A glutamate on a helix, met by a methionine, a serine and an arginine of the starting nanobody, was the most distinctive residue of this site. The target was a TusA family sulfurtransferase from Methanosarcinales. All structures and outcomes here were computed by prediction, not measured in an assay.

Target sequence: METLDSRGRYCPIPLFHTKRKLEDMSSGDVLEVISDDVTAQETIPRWCQMHDHEIVSIEELNGHFKISVRKC

Starting nanobody: QVQLVESGGGLVQVGGSLRLSCVVSGSISSSPSQGWYRQAPGKRREMVADIMSGGIKIYAGSVKGRFTISRDNAKKTSYLQMNNVKPEDTGVYYCRLRDSDVYWGQGTQVTVSS

Predicted starting complex, target first:
Amino acid sequence: METLDSRGRYCPIPLFHTKRKLEDMSSGDVLEVISDDVTAQETIPRWCQMHDHEIVSIEELNGHFKISVRKC
Amino acid sequence: QVQLVESGGGLVQVGGSLRLSCVVSGSISSSPSQGWYRQAPGKRREMVADIMSGGIKIYAGSVKGRFTISRDNAKKTSYLQMNNVKPEDTGVYYCRLRDSDVYWGQGTQVTVSS
């Protein structure tokens, strides 16, 4: 499991970083993405689903989100 | 002043079904995202299902295949159909709407009992 802290970044940067991180990961591994960009909460899960990655969970934290994605 | 009101919560037996509704009042855009989150005691609020602004639906892994999200734009209402419920589904269910801002309902309790 790996963590990407993208807080303080805005669309499209959080998605770009998520994509690059997933490309370097093994199938079955989980990436946790932390973001405070509300737009990324939509674009990251959308992109992941379009590329057959699993959305494990999205947790709302005070002022930010943790999106857990499994590479498939 | 956008307001979200959840309804349909209550007690449901393991393996049973329940349907939650969320009515939106106030001025919103023509294509907001609408979803459902839940929170169990001592846990963080987590996404259950969401209809994104483009209409694509996403589900948390723990509910995929059991829950279905839908909406009726004419009624400004979203629905969460909960099937084959498990004890882990117990919690307060909140509807969420993202338009120019993010709005939350006050929550409705769902309790799964054996």
């Amino acid at each position: 499991m790996e963590t990407l802290d993208s807080r303080g970044r805005y669309c499209p940067i959080p998605l770009f970083h998520t994509k690059r991180k997933l490309e370097d990961m093994s199938s079955g591994d989980v990436l946790e993405v932390i973001s405070d960009d509300v737009t990324a909460q939509e674009t990251i899960p959308r992109w992941c689903q379009m590329h057959d990655h699993e959305i494990v969970s999205i947790e709302e934290l005070n002022g930010h989100f943790k999106i857990s994605v499994r590479k498939c | 002043q956008v307001q979200l009101v959840e309804s349909g919560g209550g007690l449901v037996q393991v393996g049973g079904s329940l349907r939650l509704s969320c009515v939106v009042s106030g001025s919103i855009s023509s294509s907001p995202s609408q979803g459902w989150y839940r929170q169990a005691p001592g846990k963080r609020r987590e996404m259950v299902a969401d209809i994104m602004s483009g209409g694509i639906k996403i589900y948390a892994g723990s509910v995929k295949g059991r829950f279905t999200i839908s909406r009726d734009n004419a009624k400004k209402t979203s629905y969460l159909q909960m099937n084959n419920v498990k004890p882990e589904d117990t919690g307060v269910y909140y509807c969420r709407l993202r338009d120019s801002d993010v709005y939350w309902g006050q929550g409705t309790q769902v309790t799964v009992s054996s």

Numbering runs sequentially along each chain, not by an antibody scheme, and every change was to the binder. The glutamate was the target's Glu42, in a helical stretch with Gln41, Pro45, Arg46, Gln49 and Met50. The binder's CDR2 lay along this stretch and its CDR3 reached the Glu42 end, while its framework made backbone hydrogen bonds to the strand running through target Ile55, Ile58 and Glu60.

## Trial 1: positions 52 and 56

Met52Lys + Ile56Val ranked worse than the starting design. In CDR2, Met52 had rested against target Glu42 and Arg46, and Ile56 had grazed Arg46 and Gln49. The variant could not be placed reliably on the target. Lysine may have put an unwelcome charge beside Arg46, but the shorter valine could also have contributed.

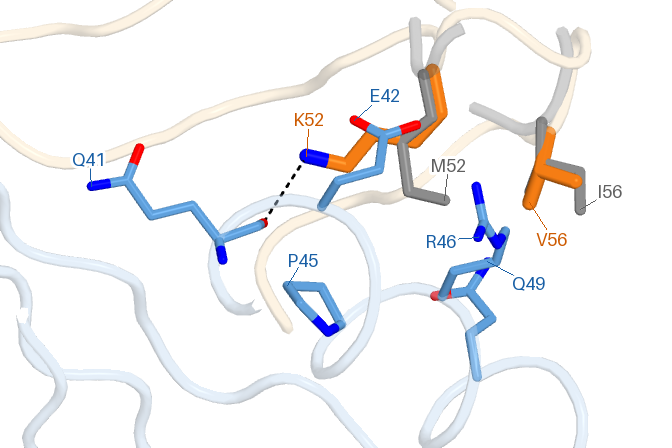
Met52Lys + Ile56Val near target Glu42, Arg46 and Gln49, with old side chains in gray, new ones in orange and target residues in blue. Each close-up shows one of several predicted models, with close polar atoms joined by dashes; the discussion ignores those that don't recur across predictions.

## Trial 2: positions 53 and 98

Ser53Glu + Arg98Glu ranked far worse. The binder's Ser53 had hydrogen-bonded to target Glu42, and Arg98 in CDR3 had formed a salt bridge with it while also contacting Val38 and Thr39. No trustworthy complex emerged. Both partners of an acidic residue had become acids themselves, so repulsion was a likely cause.

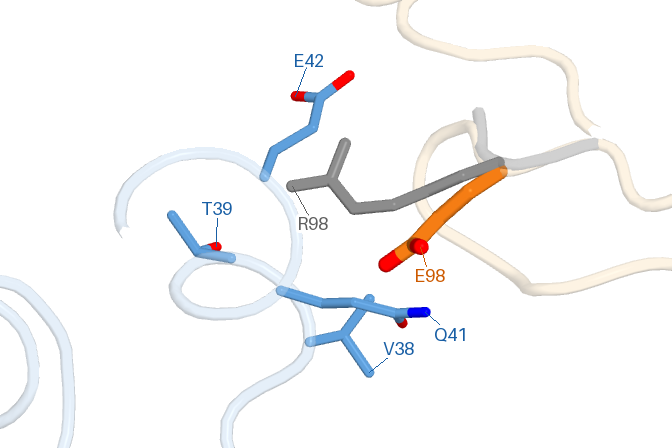
Arg98Glu laid onto the earlier design's pose, with target Val38, Thr39, Gln41 and Glu42.

## Trial 3: position 56

Ile56Phe left the ranking about level. Where isoleucine had only brushed target Arg46 and Gln49, the ring lay against both and reached Met50. Elsewhere, binder Arg96 gained a salt bridge to target Glu60, but some hydrogen bonds to target Gln41, Glu42 and Glu60 were lost. Gains and losses may have cancelled, and the starting design remained the running best.

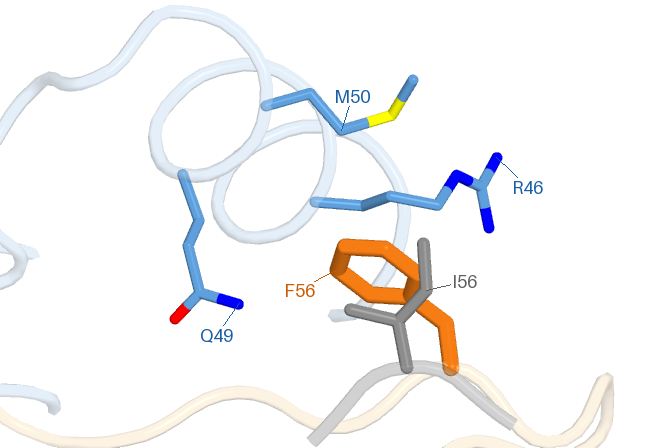
Ile56Phe with target Arg46, Gln49 and Met50.

## Trial 4: position 33

Ser33Thr ranked better and became the running best. Serine at this CDR1 position had hardly reached target Glu42, whereas threonine hydrogen-bonded to it, and binder Ser53 gave up its own bonds to that glutamate. Binder Ile58 also settled against target Gln49 and Ile55. The added methyl may have held the hydroxyl in a useful orientation.

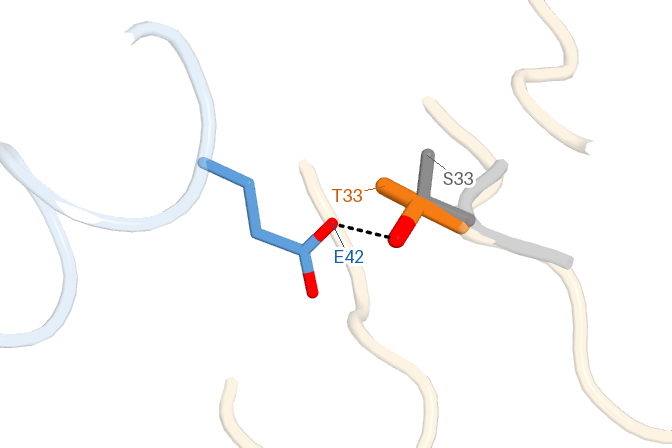
Ser33Thr with target Glu42.

## Trial 5: position 56

With Ile56Leu, predicted binding was weaker than for the running best. Both side chains leaned on target Arg46, so the local contacts did not explain the drop. Farther away, binder Ser53 regained a hydrogen bond to target Glu42, while binder Arg45 lost a salt bridge to Glu60 and Arg98 lost its bond to Thr39.

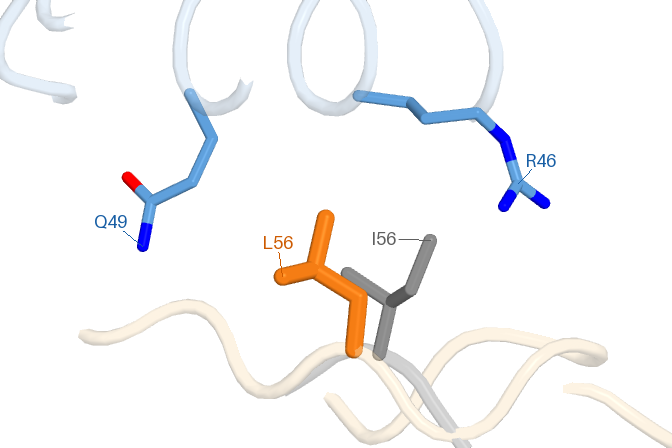
Ile56Leu with target Arg46 and Gln49.

## Trial 6: position 58

Ile58Leu made little difference to the ranking and was not kept. The binder's isoleucine had sat against target Pro45, Gln49 and Ile55, where helix meets strand. Leucine held on to Pro45 and Gln49 but no longer reached Ile55. A hydrophobic side chain of the same size was apparently enough, despite its different branching.

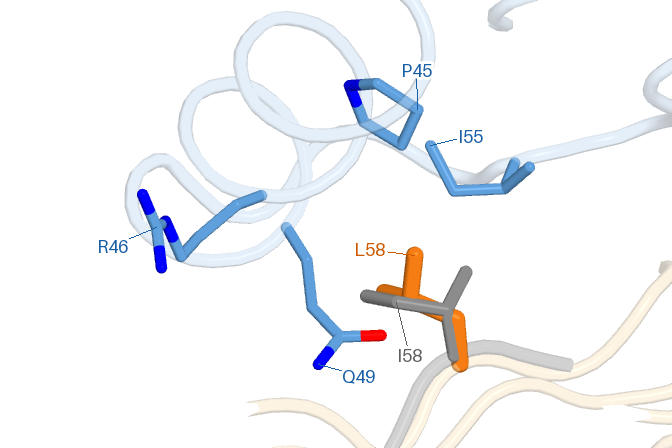
Ile58Leu with target Pro45, Arg46, Gln49 and Ile55.

## Trial 7: positions 52, 56 and 59

Met52Leu + Ile56Phe + Tyr59Phe strengthened predicted binding, and all three were carried forward. Leu52 kept methionine's contacts with target Glu42 and Arg46, Phe56 spread from Arg46 onto Gln49 and Met50, and the backbone of Phe59 bonded to Gln49. Some framework bonds to target Val56 and Glu60 went.

Fuller nonpolar cover of the helix was a plausible reason. Phe56 alone had been neutral in the starting design, however, so no single change could take the credit.

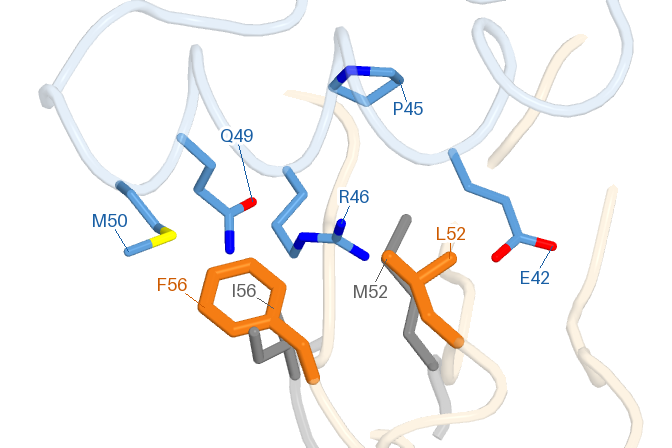
Ile56Phe and Met52Leu with target Glu42, Pro45, Arg46, Gln49 and Met50.

## Trial 8: positions 52, 53 and 58

Leu52Asn + Ser53Asn + Ile58Gln fell far below the running best. Binder Leu52 and Ile58 had covered the target from Glu42 and Arg46 across to Pro45, Gln49 and Ile55, with Ser53 only skimming Glu42. The variant's position on the target was uncertain. Replacing hydrophobic anchors with amides, which are costly to bury unpaired, probably did the damage.

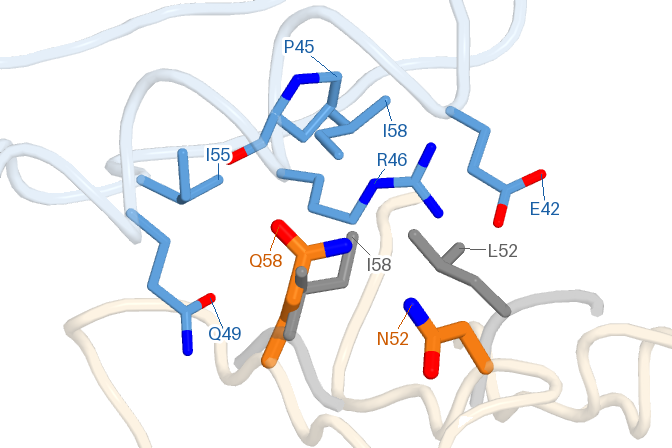
Ile58Gln and Leu52Asn with target Glu42, Pro45, Arg46, Gln49, Ile55 and Ile58.

## Trial 9: positions 59 and 102

Phe59Gly + Val102Ile ranked about the same, so the running best stood. Glycine preserved the hydrogen bond to target Gln49, which came from the backbone and needed no ring. In CDR3, position 102 exchanged a faint contact with target Glu60 for one with Val38. Neither side chain appeared to carry much of the interface.

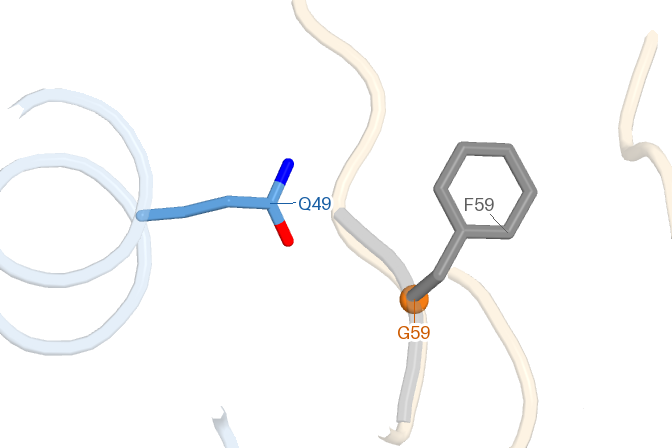
Phe59Gly with target Gln49.

## Trial 10: position 58

Ile58Ser made predicted binding far weaker. The binder's contacts with target Pro45, Gln49 and Ile55 had depended on this side chain, and without it no dependable binding mode was found. This single change showed how much the position mattered. Given that leucine had been tolerated, serine was probably too small and polar to cover the patch.

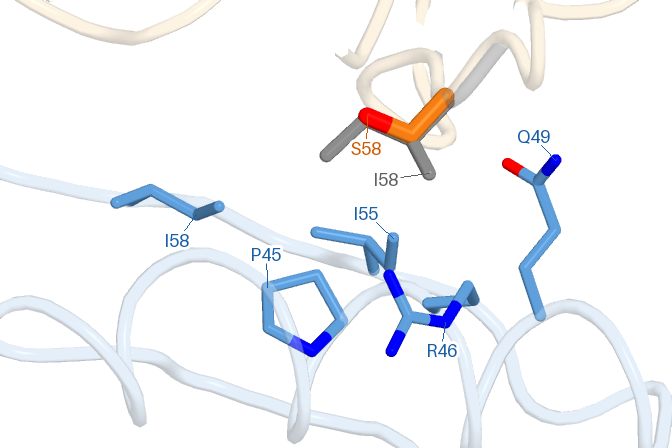
Ile58Ser laid onto the earlier design's pose, with target Pro45, Arg46, Gln49, Ile55 and Ile58.

## Trial 11: positions 52, 56 and 96

Leu52Met + Phe56Asp + Arg96Thr ranked far worse. The prediction gave no convincing arrangement for the complex. Aspartate removed the ring that had covered target Arg46, Gln49 and Met50, and threonine removed the CDR3 arginine that had engaged Gln41 and Glu60. Methionine had served at position 52 before, making the other two changes the likelier causes.

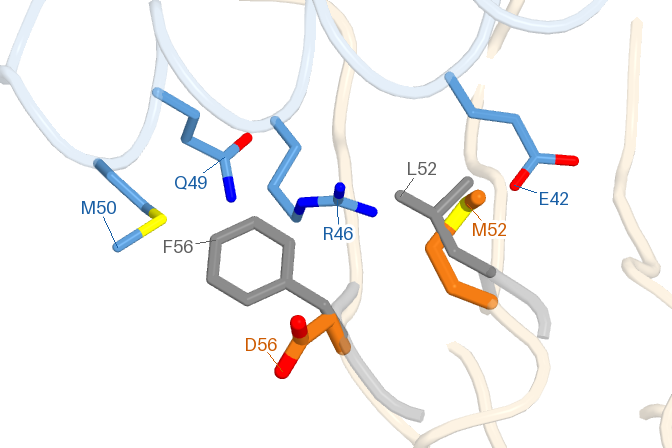
Phe56Asp and Leu52Met laid onto the earlier design's pose, with target Glu42, Arg46, Gln49 and Met50.

## Trial 12: position 53

After Ser53Asn, predicted binding was essentially unchanged, and serine stayed. It had been just within reach of target Glu42, and asparagine was equally marginal against Arg46. This tolerance suggested that the changes at binder positions 52 and 58 had been the trouble in trial 8.

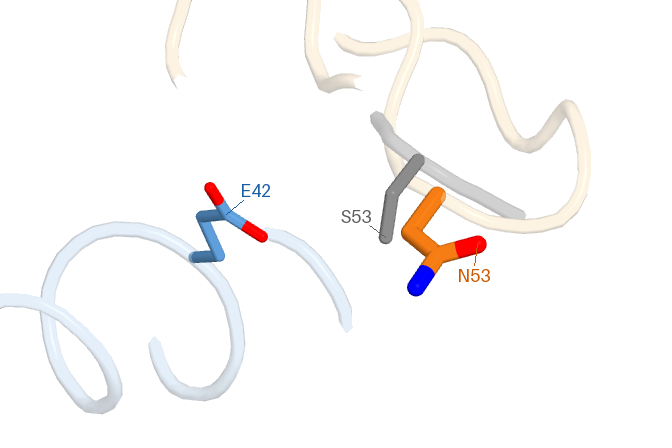
Ser53Asn with target Glu42.

## Trial 13: positions 52 and 57

Leu52Asn + Lys57Ser dropped far down the ranking. Asn52 still met target Arg46 but lost leucine's contact with Glu42, and binder Phe56 slipped off Gln49. Ser57 kept the backbone bond to Gln49, and binder Arg45 regained its bonds to target Glu60. Lost hydrophobic cover at position 52 seemed the better explanation, though the changes were not tested separately.

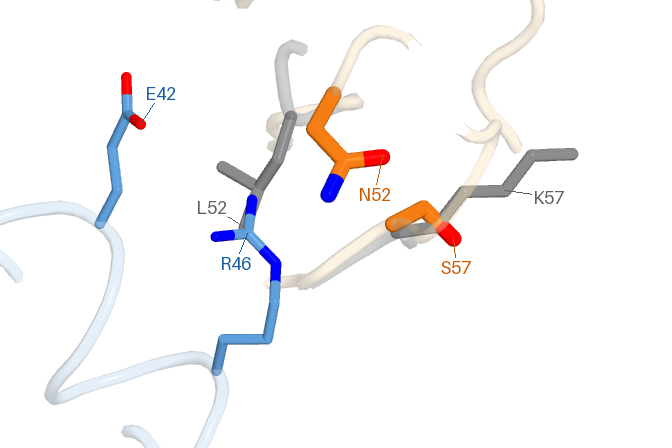
Leu52Asn + Lys57Ser with target Glu42 and Arg46.

## Trial 14: positions 59 and 98

Predicted binding was far weaker for Phe59Ser + Arg98Glu. Binder Arg98 had lain against target Val38 and paired with Glu42, and the variant could not be positioned with any assurance. Position 59 bonded to Gln49 through its backbone and had already accepted glycine. Suspicion therefore fell on the charge reversal near Glu42, shared with trial 2.

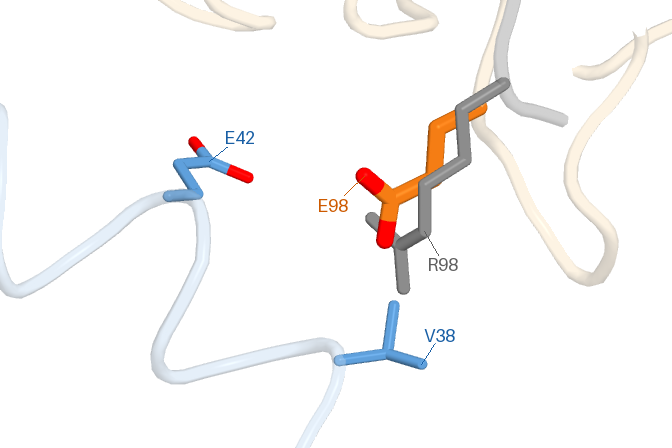
Arg98Glu with target Val38 and Glu42.

## Trial 15: positions 33 and 57

Thr33Ser + Lys57Pro ranked better and took over as the running best. The restored Ser33 drew back from target Glu42, and binder Ser53 resumed hydrogen bonding to it. Pro57 retained the backbone bond to target Gln49, which binder Lys64 now also touched, while binder Tyr37 and Arg96 lost their bonds to Gln41.

Proline may have stiffened CDR2 in a suitable shape. That was only an inference, since it arrived with the reversal of a change that had helped earlier.

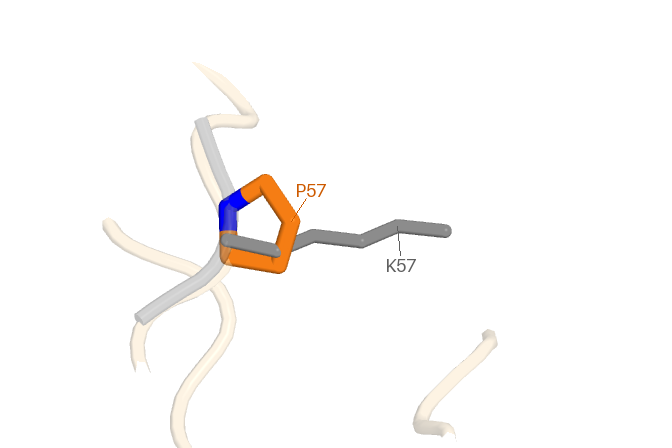
Lys57Pro, with no target residue close enough to be drawn.

## Trial 16: positions 56, 59 and 96

Phe56His + Phe59Tyr + Arg96Lys ranked far worse. Tyr59 kept the backbone bond to target Gln49, and Lys96 kept the salt bridge to Glu60. His56, however, met only Arg46, giving up Gln49 and Met50, and binder Lys64 also left Gln49. The smaller, more polar ring was the most visible suspect, though it was never tested alone.

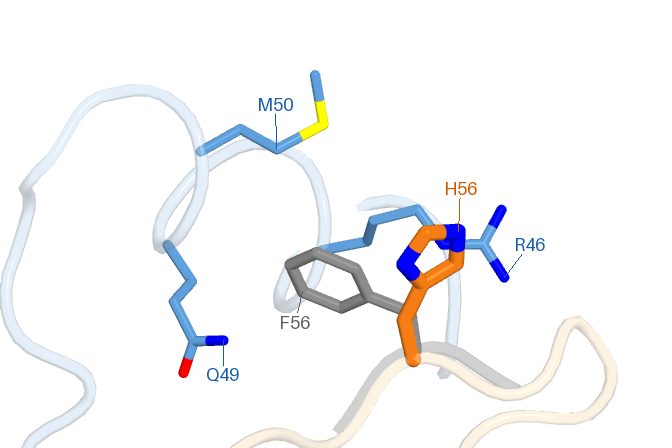
Phe56His with target Arg46, Gln49 and Met50.

## Trial 17: positions 58 and 98

Ile58His + Arg98Thr greatly weakened predicted binding. Binder Ile58 had covered target Pro45, Gln49 and Ile55, and Arg98 had been hydrogen-bonding to Gln41. No credible placement resulted. A polar ring on the hydrophobic patch or the loss of arginine's reach could each have been responsible.

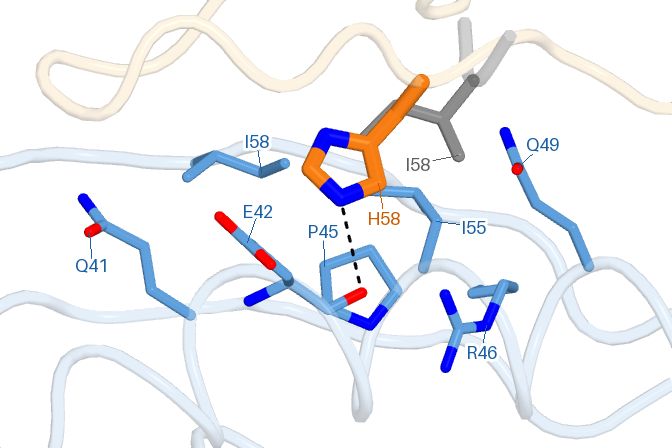
Ile58His with target Gln41, Glu42, Pro45, Arg46, Gln49, Ile55 and Ile58.

## What the target wanted

The best design overall came from trial 15. It ranked far better than the start, had a confidently predicted interface, and carried Met52Leu + Ile56Phe + Lys57Pro + Tyr59Phe.

Final nanobody: QVQLVESGGGLVQVGGSLRLSCVVSGSISSSPSQGWYRQAPGKRREMVADILSGGFPIFAGSVKGRFTISRDNAKKTSYLQMNNVKPEDTGVYYCRLRDSDVYWGQGTQVTVSS

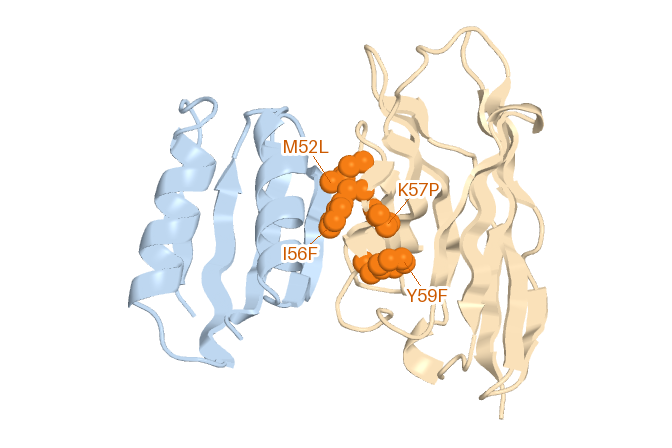
The whole final complex, with the target in pale blue, the binder in pale orange and the side chains that differ from the start as orange spheres.

The predictions favored a hydrophobic CDR2 face along the target's helix. The clearest need was isoleucine or leucine at binder position 58, over target Pro45 and Gln49. Leucine or methionine suited position 52, against Glu42 and Arg46. Phenylalanine at 56 covered Arg46, Gln49 and Met50, though it was part of a gain only alongside other changes.

Around that face, the favored designs offered target Glu42 a hydroxyl from binder position 33 or 53, and kept Arg96 and Arg98 near the target's Glu60, Gln41 and Glu42. Binder positions 57 and 59 bonded to Gln49 through the backbone, with proline and phenylalanine there in the best design. The binder's Met47 and Gly61 held the target strand at Ile58 and Ile55.

The predictions argued against polar or charged side chains at binder positions 52, 56 and 58, against acids facing target Glu42, and against replacing either CDR3 arginine. Of these warnings, only serine at 58 was isolated as a single change.